The target was the carrier domain-containing protein from Nocardia terpenica.

Target sequence: MFDIVADKTGYPTDMLEPGMEMEADLGVDSIKRVEIMSAMRDRYPAVGEVPMEEIGEIRTLGEITDFLARYGGGAGTAGVDAAPKA

Starting antibody, heavy (H:) and light (L:) chains, each numbered sequentially from its first residue: VH: QVQLVQSGAEVKKPGSSVKVSCKASGGTLSDYLVSWVRQAPGQGLEWMGGIKHSLGIINYAQKFQGRVTITADESTSTAYMELSSLRSEDTAVYYCARRRSSGRFREEEDDEDGEIWGQGTTVTVSS VL: QSALTQPASVSASPGQSITISCTGTSSDIGGTRDISWYQQHPGKAPKLLIFDASRRPSGVSHRFSGSKSGNTASLTISGLQAEDEADYYCASLTSNLREVFGTGTKVTVL

A model of the two together, with the target as the first chain:
Amino acid sequence: MFDIVADKTGYPTDMLEPGMEMEADLGVDSIKRVEIMSAMRDRYPAVGEVPMEEIGEIRTLGEITDFLARYGGGAGTAGVDAAPKA
Amino acid sequence: QVQLVQSGAEVKKPGSSVKVSCKASGGTLSDYLVSWVRQAPGQGLEWMGGIKHSLGIINYAQKFQGRVTITADESTSTAYMELSSLRSEDTAVYYCARRRSSGRFREEEDDEDGEIWGQGTTVTVSS
Amino acid sequence: QSALTQPASVSASPGQSITISCTGTSSDIGGTRDISWYQQHPGKAPKLLIFDASRRPSGVSHRFSGSKSGNTASLTISGLQAEDEADYYCASLTSNLREVFGTGTKVTVL
Repeated sequence: MFDIVADKTGYPTDMLEPGMEMEADLGVDSIKRVEIMSAMRDRYPAVGEVPMEEIGEIRTLGEITDFLARYGGGAGTAGVDAAPKA
Repeated sequence: QVQLVQSGAEVKKPGSSVKVSCKASGGTLSDYLVSWVRQAPGQGLEWMGGIKHSLGIINYAQKFQGRVTITADESTSTAYMELSSLRSEDTAVYYCARRRSSGRFREEEDDEDGEIWGQGTTVTVSS
Repeated sequence: QSALTQPASVSASPGQSITISCTGTSSDIGGTRDISWYQQHPGKAPKLLIFDASRRPSGVSHRFSGSKSGNTASLTISGLQAEDEADYYCASLTSNLREVFGTGTKVTVL
């Protein structure tokens, strides 16, 4: 999960922490939020369609993880990178 | 360094169509949100729609749904906005804008990575 | 109204500060909505002054600042200069990449 955020924001993965706010700490605006969530859906296709109103409520990186656990087919992020997809 | 160059002014009759081009010179468009905004004489800015080509996202303002078509050509780095069934109320300056990508953790970006607006295209609809 | 509401005009003398309000619904301005502010001089394309409610692009004077609270965003111009006489627009970019502009504010420097 944080590797996608690192790729889309330019932050090194080791600088990213669950308590960081996407907007205030990482400068993630509406456009970048769509890019990140698009990449998440490509990586975790079991998530399905994501309500745009709920995307707007996600404030922190840890909340992305919680969001994926609710909509993803896996128990949280277990096995998320076991078989990388393009 | 990156500029958006729009097609030239047009004079159109009611009922016809206009297609305005927006070419990125020194850069690309497909990975960016490109917005189309118009401004009638003495009026405010009005969003018409936008395209983020790399993600297959195209949006139109409800007011223009059914009359506007927004497309992009990656090979020429050009976006297009076509407005059909023109009326006198469509007389305006039409702008394209490439929104900033926010792709880096920097507060400073050069002008190439910032938000860039085209020079505007005047469309006059008269009989 | 679907447009964001701004005062039609604001006037002040050089050196003073002004604040321009931009009011909409919670879906337009509340939460994490991306709010931008634009300056437009006559005959020119708009210029981005503020994005994401409070951030300045490189090259924009620190005299421009933005904030939002509830359903209202605000642009403040401190140390008003003659060159600040222009039209100012707020805009909201939603999480599904739809946009709405404010009604616009003409700033006059007395």

Everything reported here, structures and outcomes alike, is a computational prediction; no binding was measured in an assay.

The first variant carried four changes: H:serine 101 to tryptophan, L:threonine 32 to aspartate, L:arginine 33 to glutamine and L:leucine 93 to arginine. In the parent sequence, H:Ser101 (CDR-H3) grazed target Lys32, and L:Thr32 (CDR-L1) grazed target Glu23 and Ser30. L:Arg33 had no steady contact. L:Leu93 (CDR-L3) lay against target Ser30 and Ile31, with a backbone hydrogen bond to Ser30. The variant was inferior by the score, and the parent was kept. The model did not place it reliably, so its new contacts cannot be read. Bulkier side chains at H:101 and L:93 may have crowded the site.

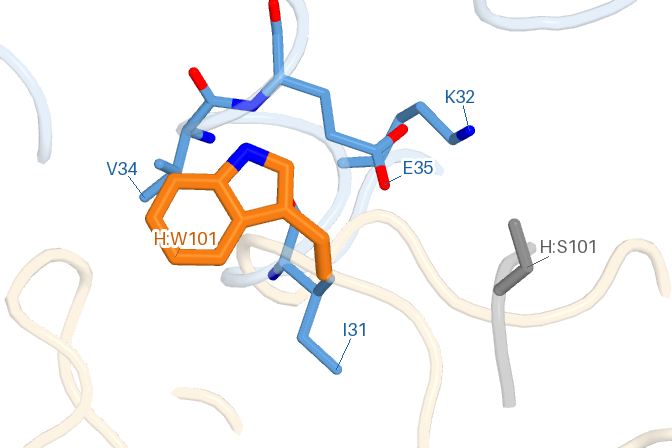
H:serine 101 to tryptophan, old side chain gray and new one orange, laid onto the earlier pose, with target Ile31, Lys32, Val34 and Glu35 in blue. Dashes in these pictures mark polar contacts in a single prediction; only those that persist from model to model count as bonds in the text.

Next came H:phenylalanine 105 to proline with L:arginine 33 to lysine. H:Phe105 (CDR-H3) packed against target Tyr11 and shared a backbone-to-backbone hydrogen bond with target Thr9; L:Arg33 still touched nothing steadily. By the score this variant was superior, and it became the new parent. H:Pro105 now packed on target Thr9, Gly27 and Val28. L:Lys33 settled against target Glu23 and Asp29, and its side chain hydrogen-bonded to the backbone of Gly27. Nearby, H:Arg104 gained a salt bridge with target Asp7. A positive lysine beside two acids probably helped, though the two changes were not separated.

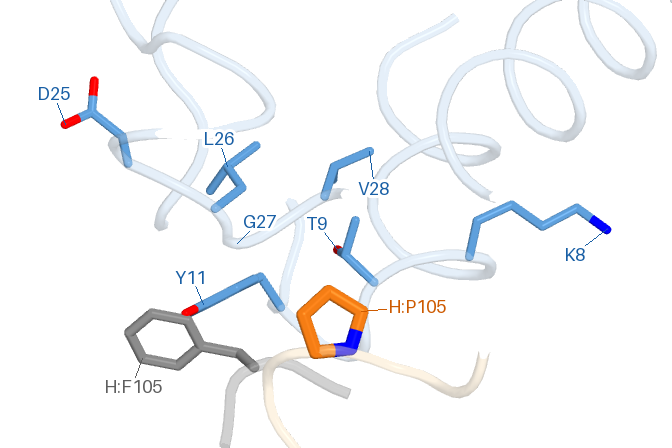
H:phenylalanine 105 to proline, with target Lys8, Thr9, Tyr11, Asp25, Leu26, Gly27 and Val28.

Two serines were then replaced: H:serine 102 to tyrosine and L:serine 95 to alanine. H:Ser102 (CDR-H3) hydrogen-bonded to target Asp29 and Lys32 and packed on Ile31; L:Ser95 (CDR-L3) hydrogen-bonded to the backbone of target Gly56. The variant was level with the parent by the score, and the parent stayed. H:Tyr102 kept a backbone hydrogen bond to target Asp29, while L:Ala95 only packed on Gly56. H:Ser101 picked up contacts with target Asp29 and Ile31, but L:Asp34 lost a hydrogen bond to Ser30. Gains and losses may have cancelled.

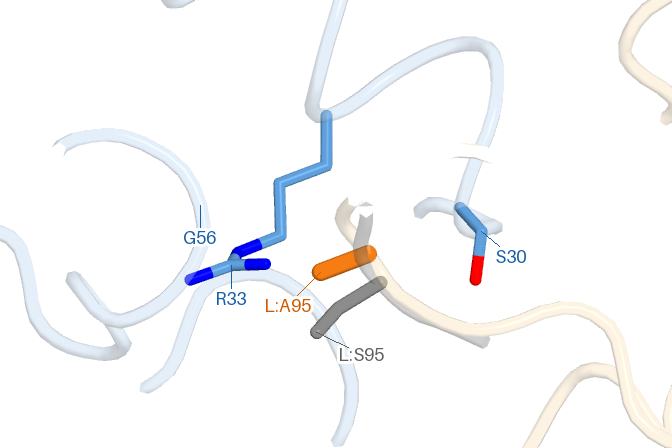
L:serine 95 to alanine, with target Ser30, Arg33 and Gly56.

Four heavy-chain changes followed: H:leucine 33 to isoleucine, H:glycine 103 to glutamate, H:proline 105 to phenylalanine and H:arginine 106 to tryptophan. H:Leu33 (CDR-H1) packed on target Ile31, and H:Gly103 just met Lys32. H:Pro105 covered target Thr9, Gly27 and Val28. H:Arg106 packed on target Gly10 and Tyr11 and paired with Thr9 backbone to backbone. This variant was far inferior by the score, and the parent was retained. No trustworthy pose emerged. Two large aromatic rings close together in CDR-H3 may have been too bulky, but the loss cannot be assigned to any one change.

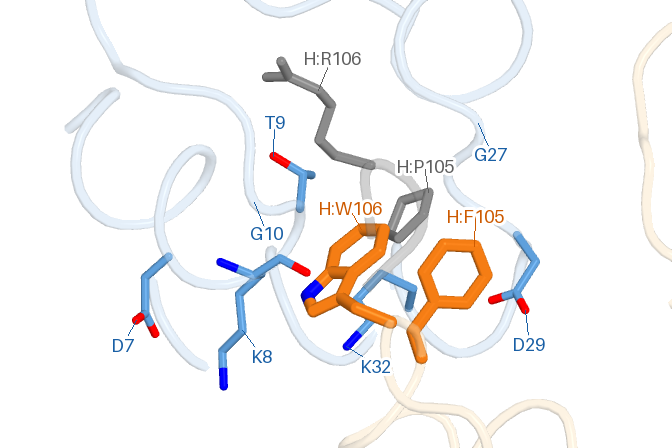
H:arginine 106 to tryptophan and H:proline 105 to phenylalanine, laid onto the earlier pose, with target Asp7, Lys8, Thr9, Gly10, Gly27, Asp29 and Lys32.

H:serine 102 to aspartate was paired with L:threonine 32 to alanine. H:Ser102 still hydrogen-bonded to target Asp29 and Lys32, and L:Thr32 lightly touched target Glu23 and Ser30. The result was inferior by the score, leaving the parent in place. The new contacts were too uncertain to describe, but a negative side chain introduced near target Asp29 would be expected to meet repulsion.

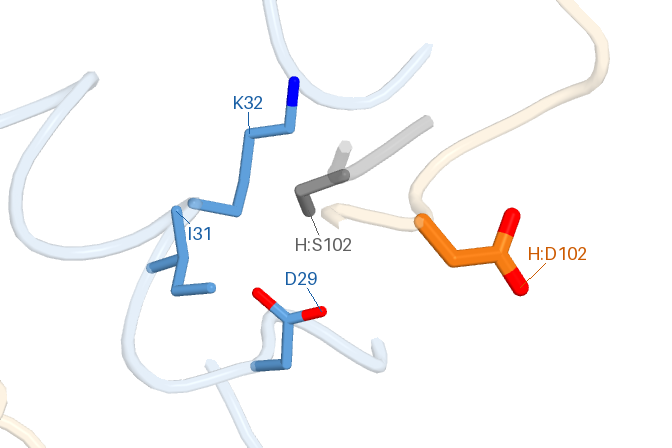
H:serine 102 to aspartate, laid onto the earlier pose, with target Asp29, Ile31 and Lys32.

The same H:serine 102 to aspartate was also tried with L:aspartate 34 to alanine. L:Asp34 (CDR-L1) sat uncomfortably close to target Asp29, a like charge, yet hydrogen-bonded to target Ser30. By the score, this variant was far inferior; the parent was unchanged. The pose was again unreliable. Alanine cannot replace the side-chain hydrogen bonds to Ser30, which may have added to the charge problem at H:102.

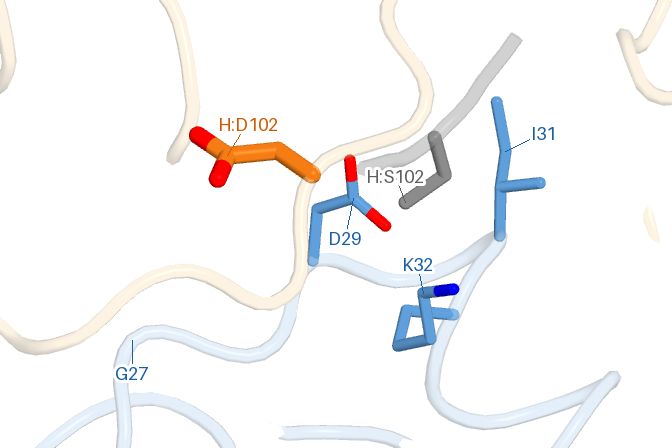
H:serine 102 to aspartate, with target Gly27, Asp29, Ile31 and Lys32.

Another variant combined H:leucine 55 to tyrosine, H:glutamate 107 to tyrosine, L:glycine 31 to arginine and L:leucine 93 to tyrosine. H:Leu55 (CDR-H2) packed on target Glu35 and Ser38. H:Glu107 (CDR-H3) brushed Thr9 and Gly10, and L:Gly31 (CDR-L1) brushed Glu23. L:Leu93 packed on Ser30 and Ile31. It was far inferior by the score and was not carried forward. With no dependable placement, the contacts cannot say which change did the harm. All four added bulk, which may not have fitted.

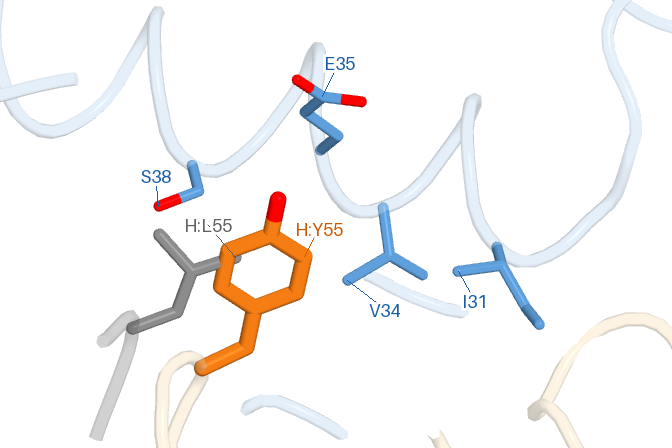
H:leucine 55 to tyrosine, with target Ile31, Val34, Glu35 and Ser38.

Then came H:asparagine 59 to aspartate, L:glycine 31 to proline, L:aspartate 34 to leucine and L:leucine 97 to valine. H:Asn59 (CDR-H2) had no steady contact, and L:Gly31 barely met target Glu23. L:Asp34 hydrogen-bonded to target Ser30, while L:Leu97 (CDR-L3) packed on Ser30, Ile31 and Val34. The variant was inferior by the score, so the parent remained. Its pose could not be trusted either. Leucine at L:34 relieves the like charge but cannot hydrogen-bond through its side chain, a plausible part of the loss.

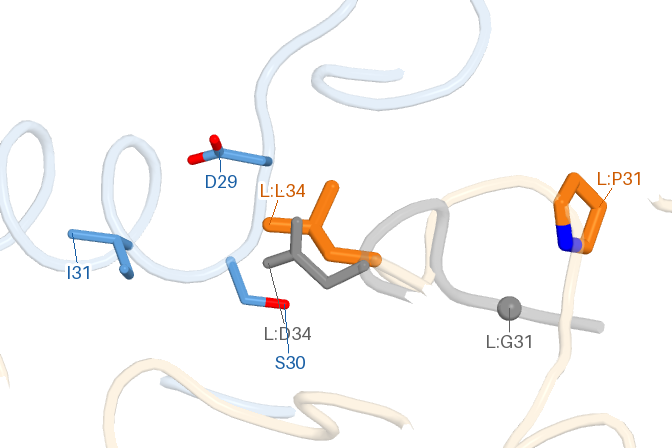
L:aspartate 34 to leucine and L:glycine 31 to proline, laid onto the earlier pose, with target Asp29, Ser30 and Ile31.

H:serine 102 to arginine was joined with H:arginine 104 to leucine. H:Ser102 held its contacts with target Asp29, Ile31 and Lys32; H:Arg104 made a salt bridge with target Asp7 and packed on Thr9. The score put this variant level with the parent, which was kept. H:Arg102 made a backbone hydrogen bond to target Asp29, and H:Leu104 packed on Thr9 without the salt bridge. H:Ser101 gained contacts with target Asp29, Ile31 and Lys32, perhaps offsetting that loss.

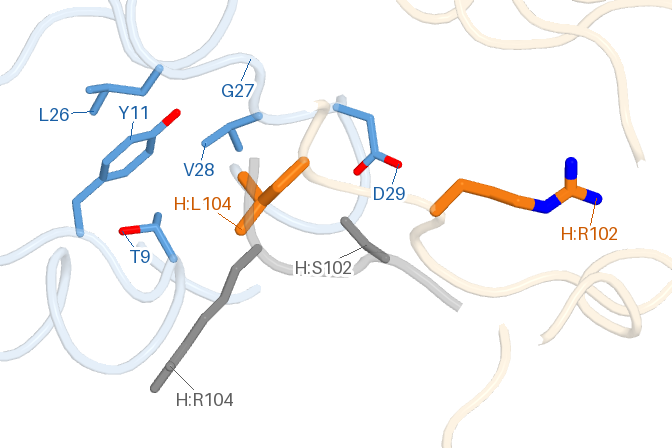
H:arginine 104 to leucine and H:serine 102 to arginine, the old binder laid onto the new pose, with target Thr9, Tyr11, Leu26, Gly27, Val28 and Asp29.

Two more CDR-H3 arginines were altered: H:arginine 100 to lysine and H:arginine 106 to leucine. H:Arg100 formed a salt bridge with target Asp29; H:Arg106 packed on Gly10 and Tyr11 and paired with the backbone of Thr9. The outcome was again level by the score, with no change of parent. H:Lys100 only skimmed target Ile31, and H:Leu106 kept just the packing on Tyr11. New H:Ser101 contacts with Asp29, Ile31 and Lys32 may have compensated.

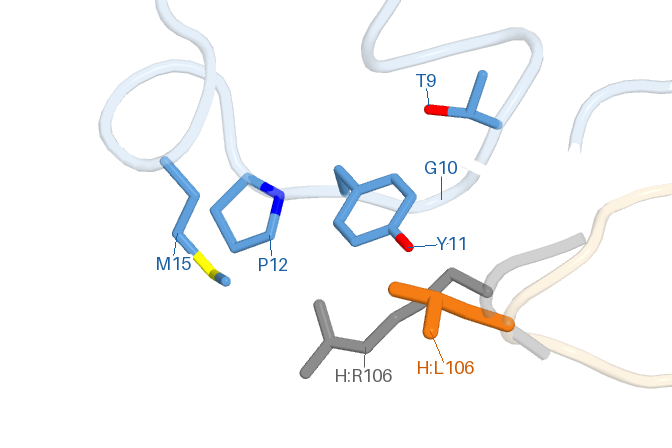
H:arginine 106 to leucine, with target Thr9, Gly10, Tyr11, Pro12 and Met15.

H:lysine 52 to tyrosine was combined with L:serine 95 to arginine. H:Lys52 (CDR-H2) made a salt bridge with target Glu35, and L:Ser95 hydrogen-bonded to the backbone of Gly56. This variant was far superior by the score and became the parent sequence. H:Tyr52 exchanged the salt bridge for a hydrogen bond and packing on target Glu35. L:Arg95 formed a salt bridge with target Glu23, and its side chain hydrogen-bonded to the backbone of Gly56 and Ile58, despite lying near the like-charged Arg33 and Arg59. The new charge pair with Glu23 likely contributed, but the pair of changes was never split.

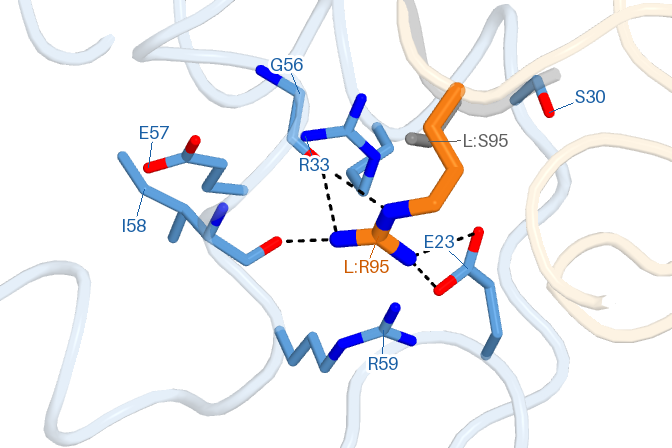
L:serine 95 to arginine, with target Glu23, Ser30, Arg33, Gly56, Glu57, Ile58 and Arg59.

On this parent, H:serine 102 to tryptophan was tried with L:asparagine 96 to threonine. H:Ser102 hydrogen-bonded to target Asp29 through both backbone and side chain; L:Asn96 (CDR-L3) packed on target Met52. The variant was level by the score, and the parent held. H:Trp102 kept the backbone hydrogen bond, and L:Thr96 still packed on Met52. Little changed at either position, in keeping with the even result.

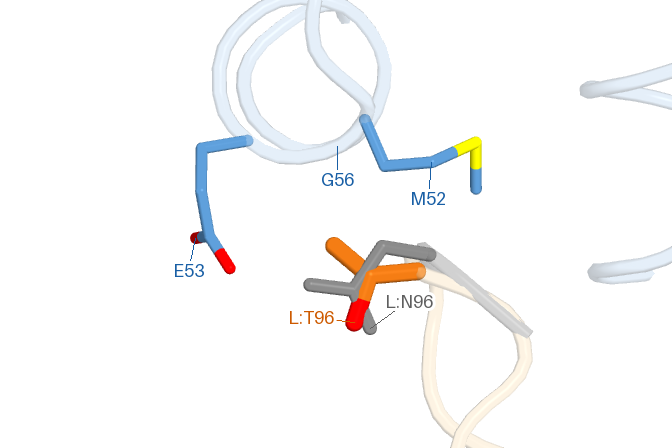
L:asparagine 96 to threonine, with target Met52, Glu53 and Gly56.

H:serine 102 to tryptophan returned with H:glycine 103 to serine. H:Ser102 had its hydrogen bonds to target Asp29, and H:Gly103 merely touched Lys32. This, too, was level by the score and was not adopted. H:Ser103 gained hydrogen bonds to target Gly27 and Asp29 and packed on Lys32, but H:Arg104 lost its salt bridge with Asp7. That trade may explain the balance.

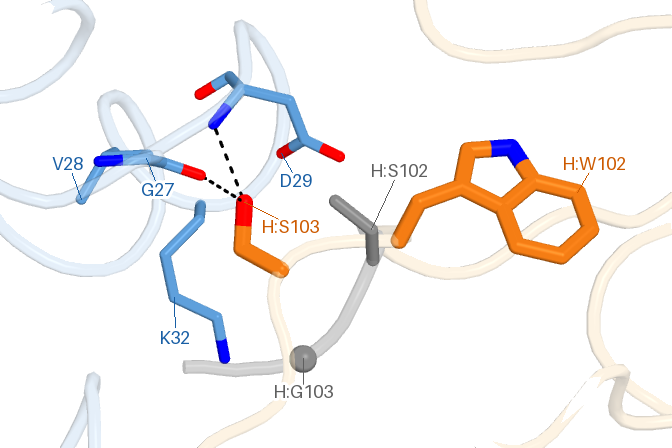
H:glycine 103 to serine and H:serine 102 to tryptophan, the old binder laid onto the new pose, with target Gly27, Val28, Asp29 and Lys32.

Those two changes were then extended with H:glycine 114 to tyrosine and L:threonine 32 to asparagine. H:Gly114 (CDR-H3) had no steady contact, and L:Thr32 hydrogen-bonded to target Ser30. The four-change variant was superior by the score and replaced the parent. H:Trp102 packed on target Gly27 and Asp29, with backbone hydrogen bonds to Asp29. H:Ser103 packed on Thr9, Val28 and Lys32 and hydrogen-bonded to Lys32. H:Arg99 gained a salt bridge with Asp29. The two added changes marked the difference from the previous variant, yet H:Tyr114 and L:Asn32 made only slight contacts, which do not explain it.

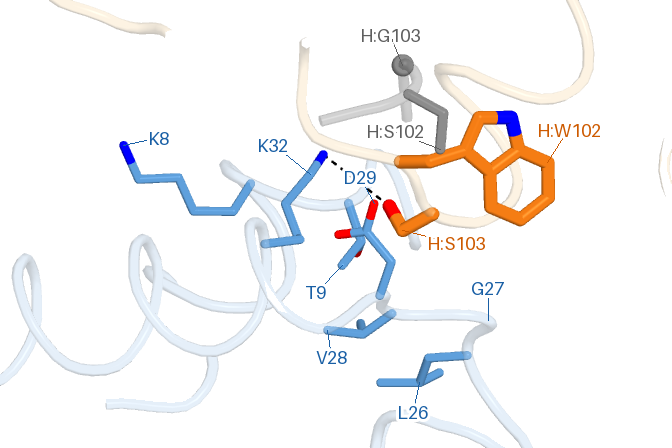
H:serine 102 to tryptophan and H:glycine 103 to serine, with target Lys8, Thr9, Leu26, Gly27, Val28, Asp29 and Lys32.

Against the new parent stood H:arginine 99 to valine, H:serine 103 to leucine, H:glutamate 107 to valine and H:tyrosine 114 to phenylalanine. H:Arg99 (CDR-H3) bridged to target Asp29 and packed on Ile31. H:Ser103 hydrogen-bonded to Lys32, H:Glu107 formed a salt bridge with Lys32, and H:Tyr114 grazed Asp29. The variant was far inferior by the score, and the parent stayed. H:Val99 and H:Leu103 still packed on the target, but H:Val107 and H:Phe114 had no steady contact. Losing two charge pairs at once probably hurt.

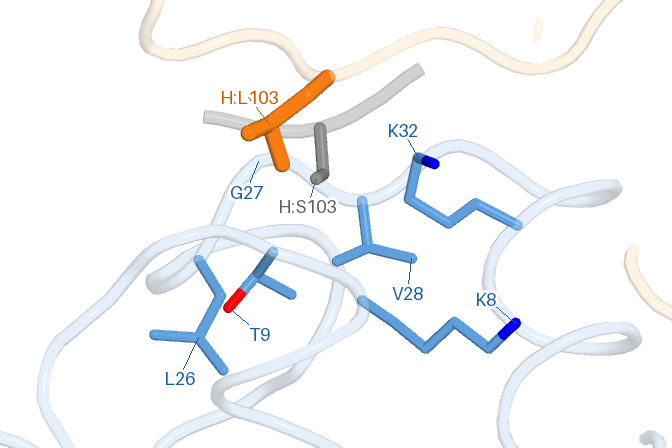
H:serine 103 to leucine, with target Lys8, Thr9, Leu26, Gly27, Val28 and Lys32.

H:tyrosine 52 to leucine was tested with H:serine 103 to alanine. H:Tyr52 packed on target Ile31 and Glu35 and hydrogen-bonded to Glu35; H:Ser103 hydrogen-bonded to Lys32. This variant was inferior by the score, so the parent remained. H:Leu52 hardly reached target Ile31, while H:Ala103 kept the packing but not the hydrogen bond. Neither replacement has a polar side chain, which may account for the loss.

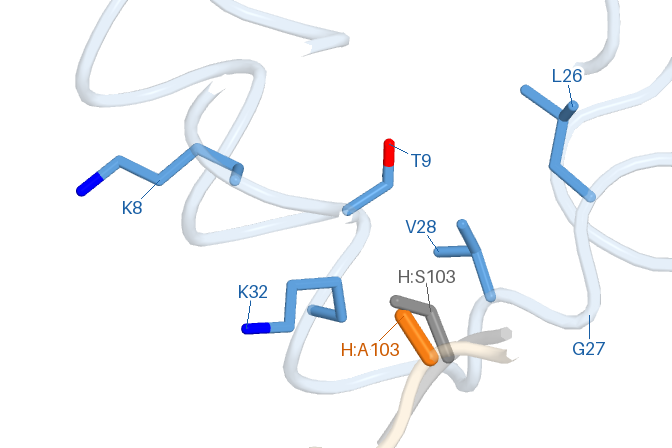
H:serine 103 to alanine, with target Lys8, Thr9, Leu26, Gly27, Val28 and Lys32.

The best design overall was therefore the one that added H:Trp102, H:Ser103, H:Tyr114 and L:Asn32 to the earlier gains. It was far superior to the starting antibody by the score, with a predicted interface of moderate confidence.

Final antibody: VH: QVQLVQSGAEVKKPGSSVKVSCKASGGTLSDYLVSWVRQAPGQGLEWMGGIYHSLGIINYAQKFQGRVTITADESTSTAYMELSSLRSEDTAVYYCARRRSWSRPREEEDDEDYEIWGQGTTVTVSS VL: QSALTQPASVSASPGQSITISCTGTSSDIGGNKDISWYQQHPGKAPKLLIFDASRRPSGVSHRFSGSKSGNTASLTISGLQAEDEADYYCASLTRNLREVFGTGTKVTVL

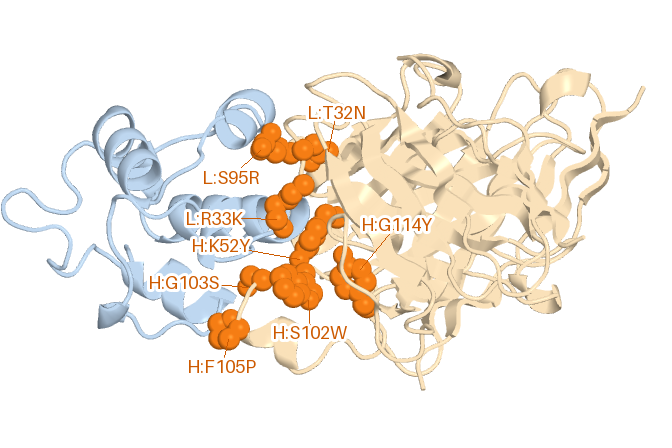
The whole final complex, target pale blue and binder pale orange, with side chains that differ from the start as orange spheres.

The predictions favor a binder that matches this target's charges around a small greasy center. Target Ile31 is covered by H:Leu33, H:Arg99, L:Leu93 and L:Leu97; both larger replacements at L:93 appeared in losing variants. Target Glu35 is met by position H:52, where tyrosine is favored over leucine, with some doubt because other changes came along. Target Glu23 seems to want positive side chains, supplied by L:Lys33 and L:Arg95. Target Lys32 suits H:Glu107 and a small polar residue at H:103, and target Asp29 suits H:Arg99.

At H:102, aspartate was the one to avoid, losing in both variants that carried it, while tyrosine, arginine and tryptophan were tolerated. L:Asp34 is worth keeping for its hydrogen bonds to target Ser30, despite the like charge nearby; both replacements were in losing variants. H:Arg100, H:Arg104 and H:Arg106 looked more replaceable, since variants that changed them to lysine or leucine stayed level. Tryptophan at H:106 appeared only in a heavily losing combination. Because every variant carried more than one change, these are leanings to test singly, not settled rules.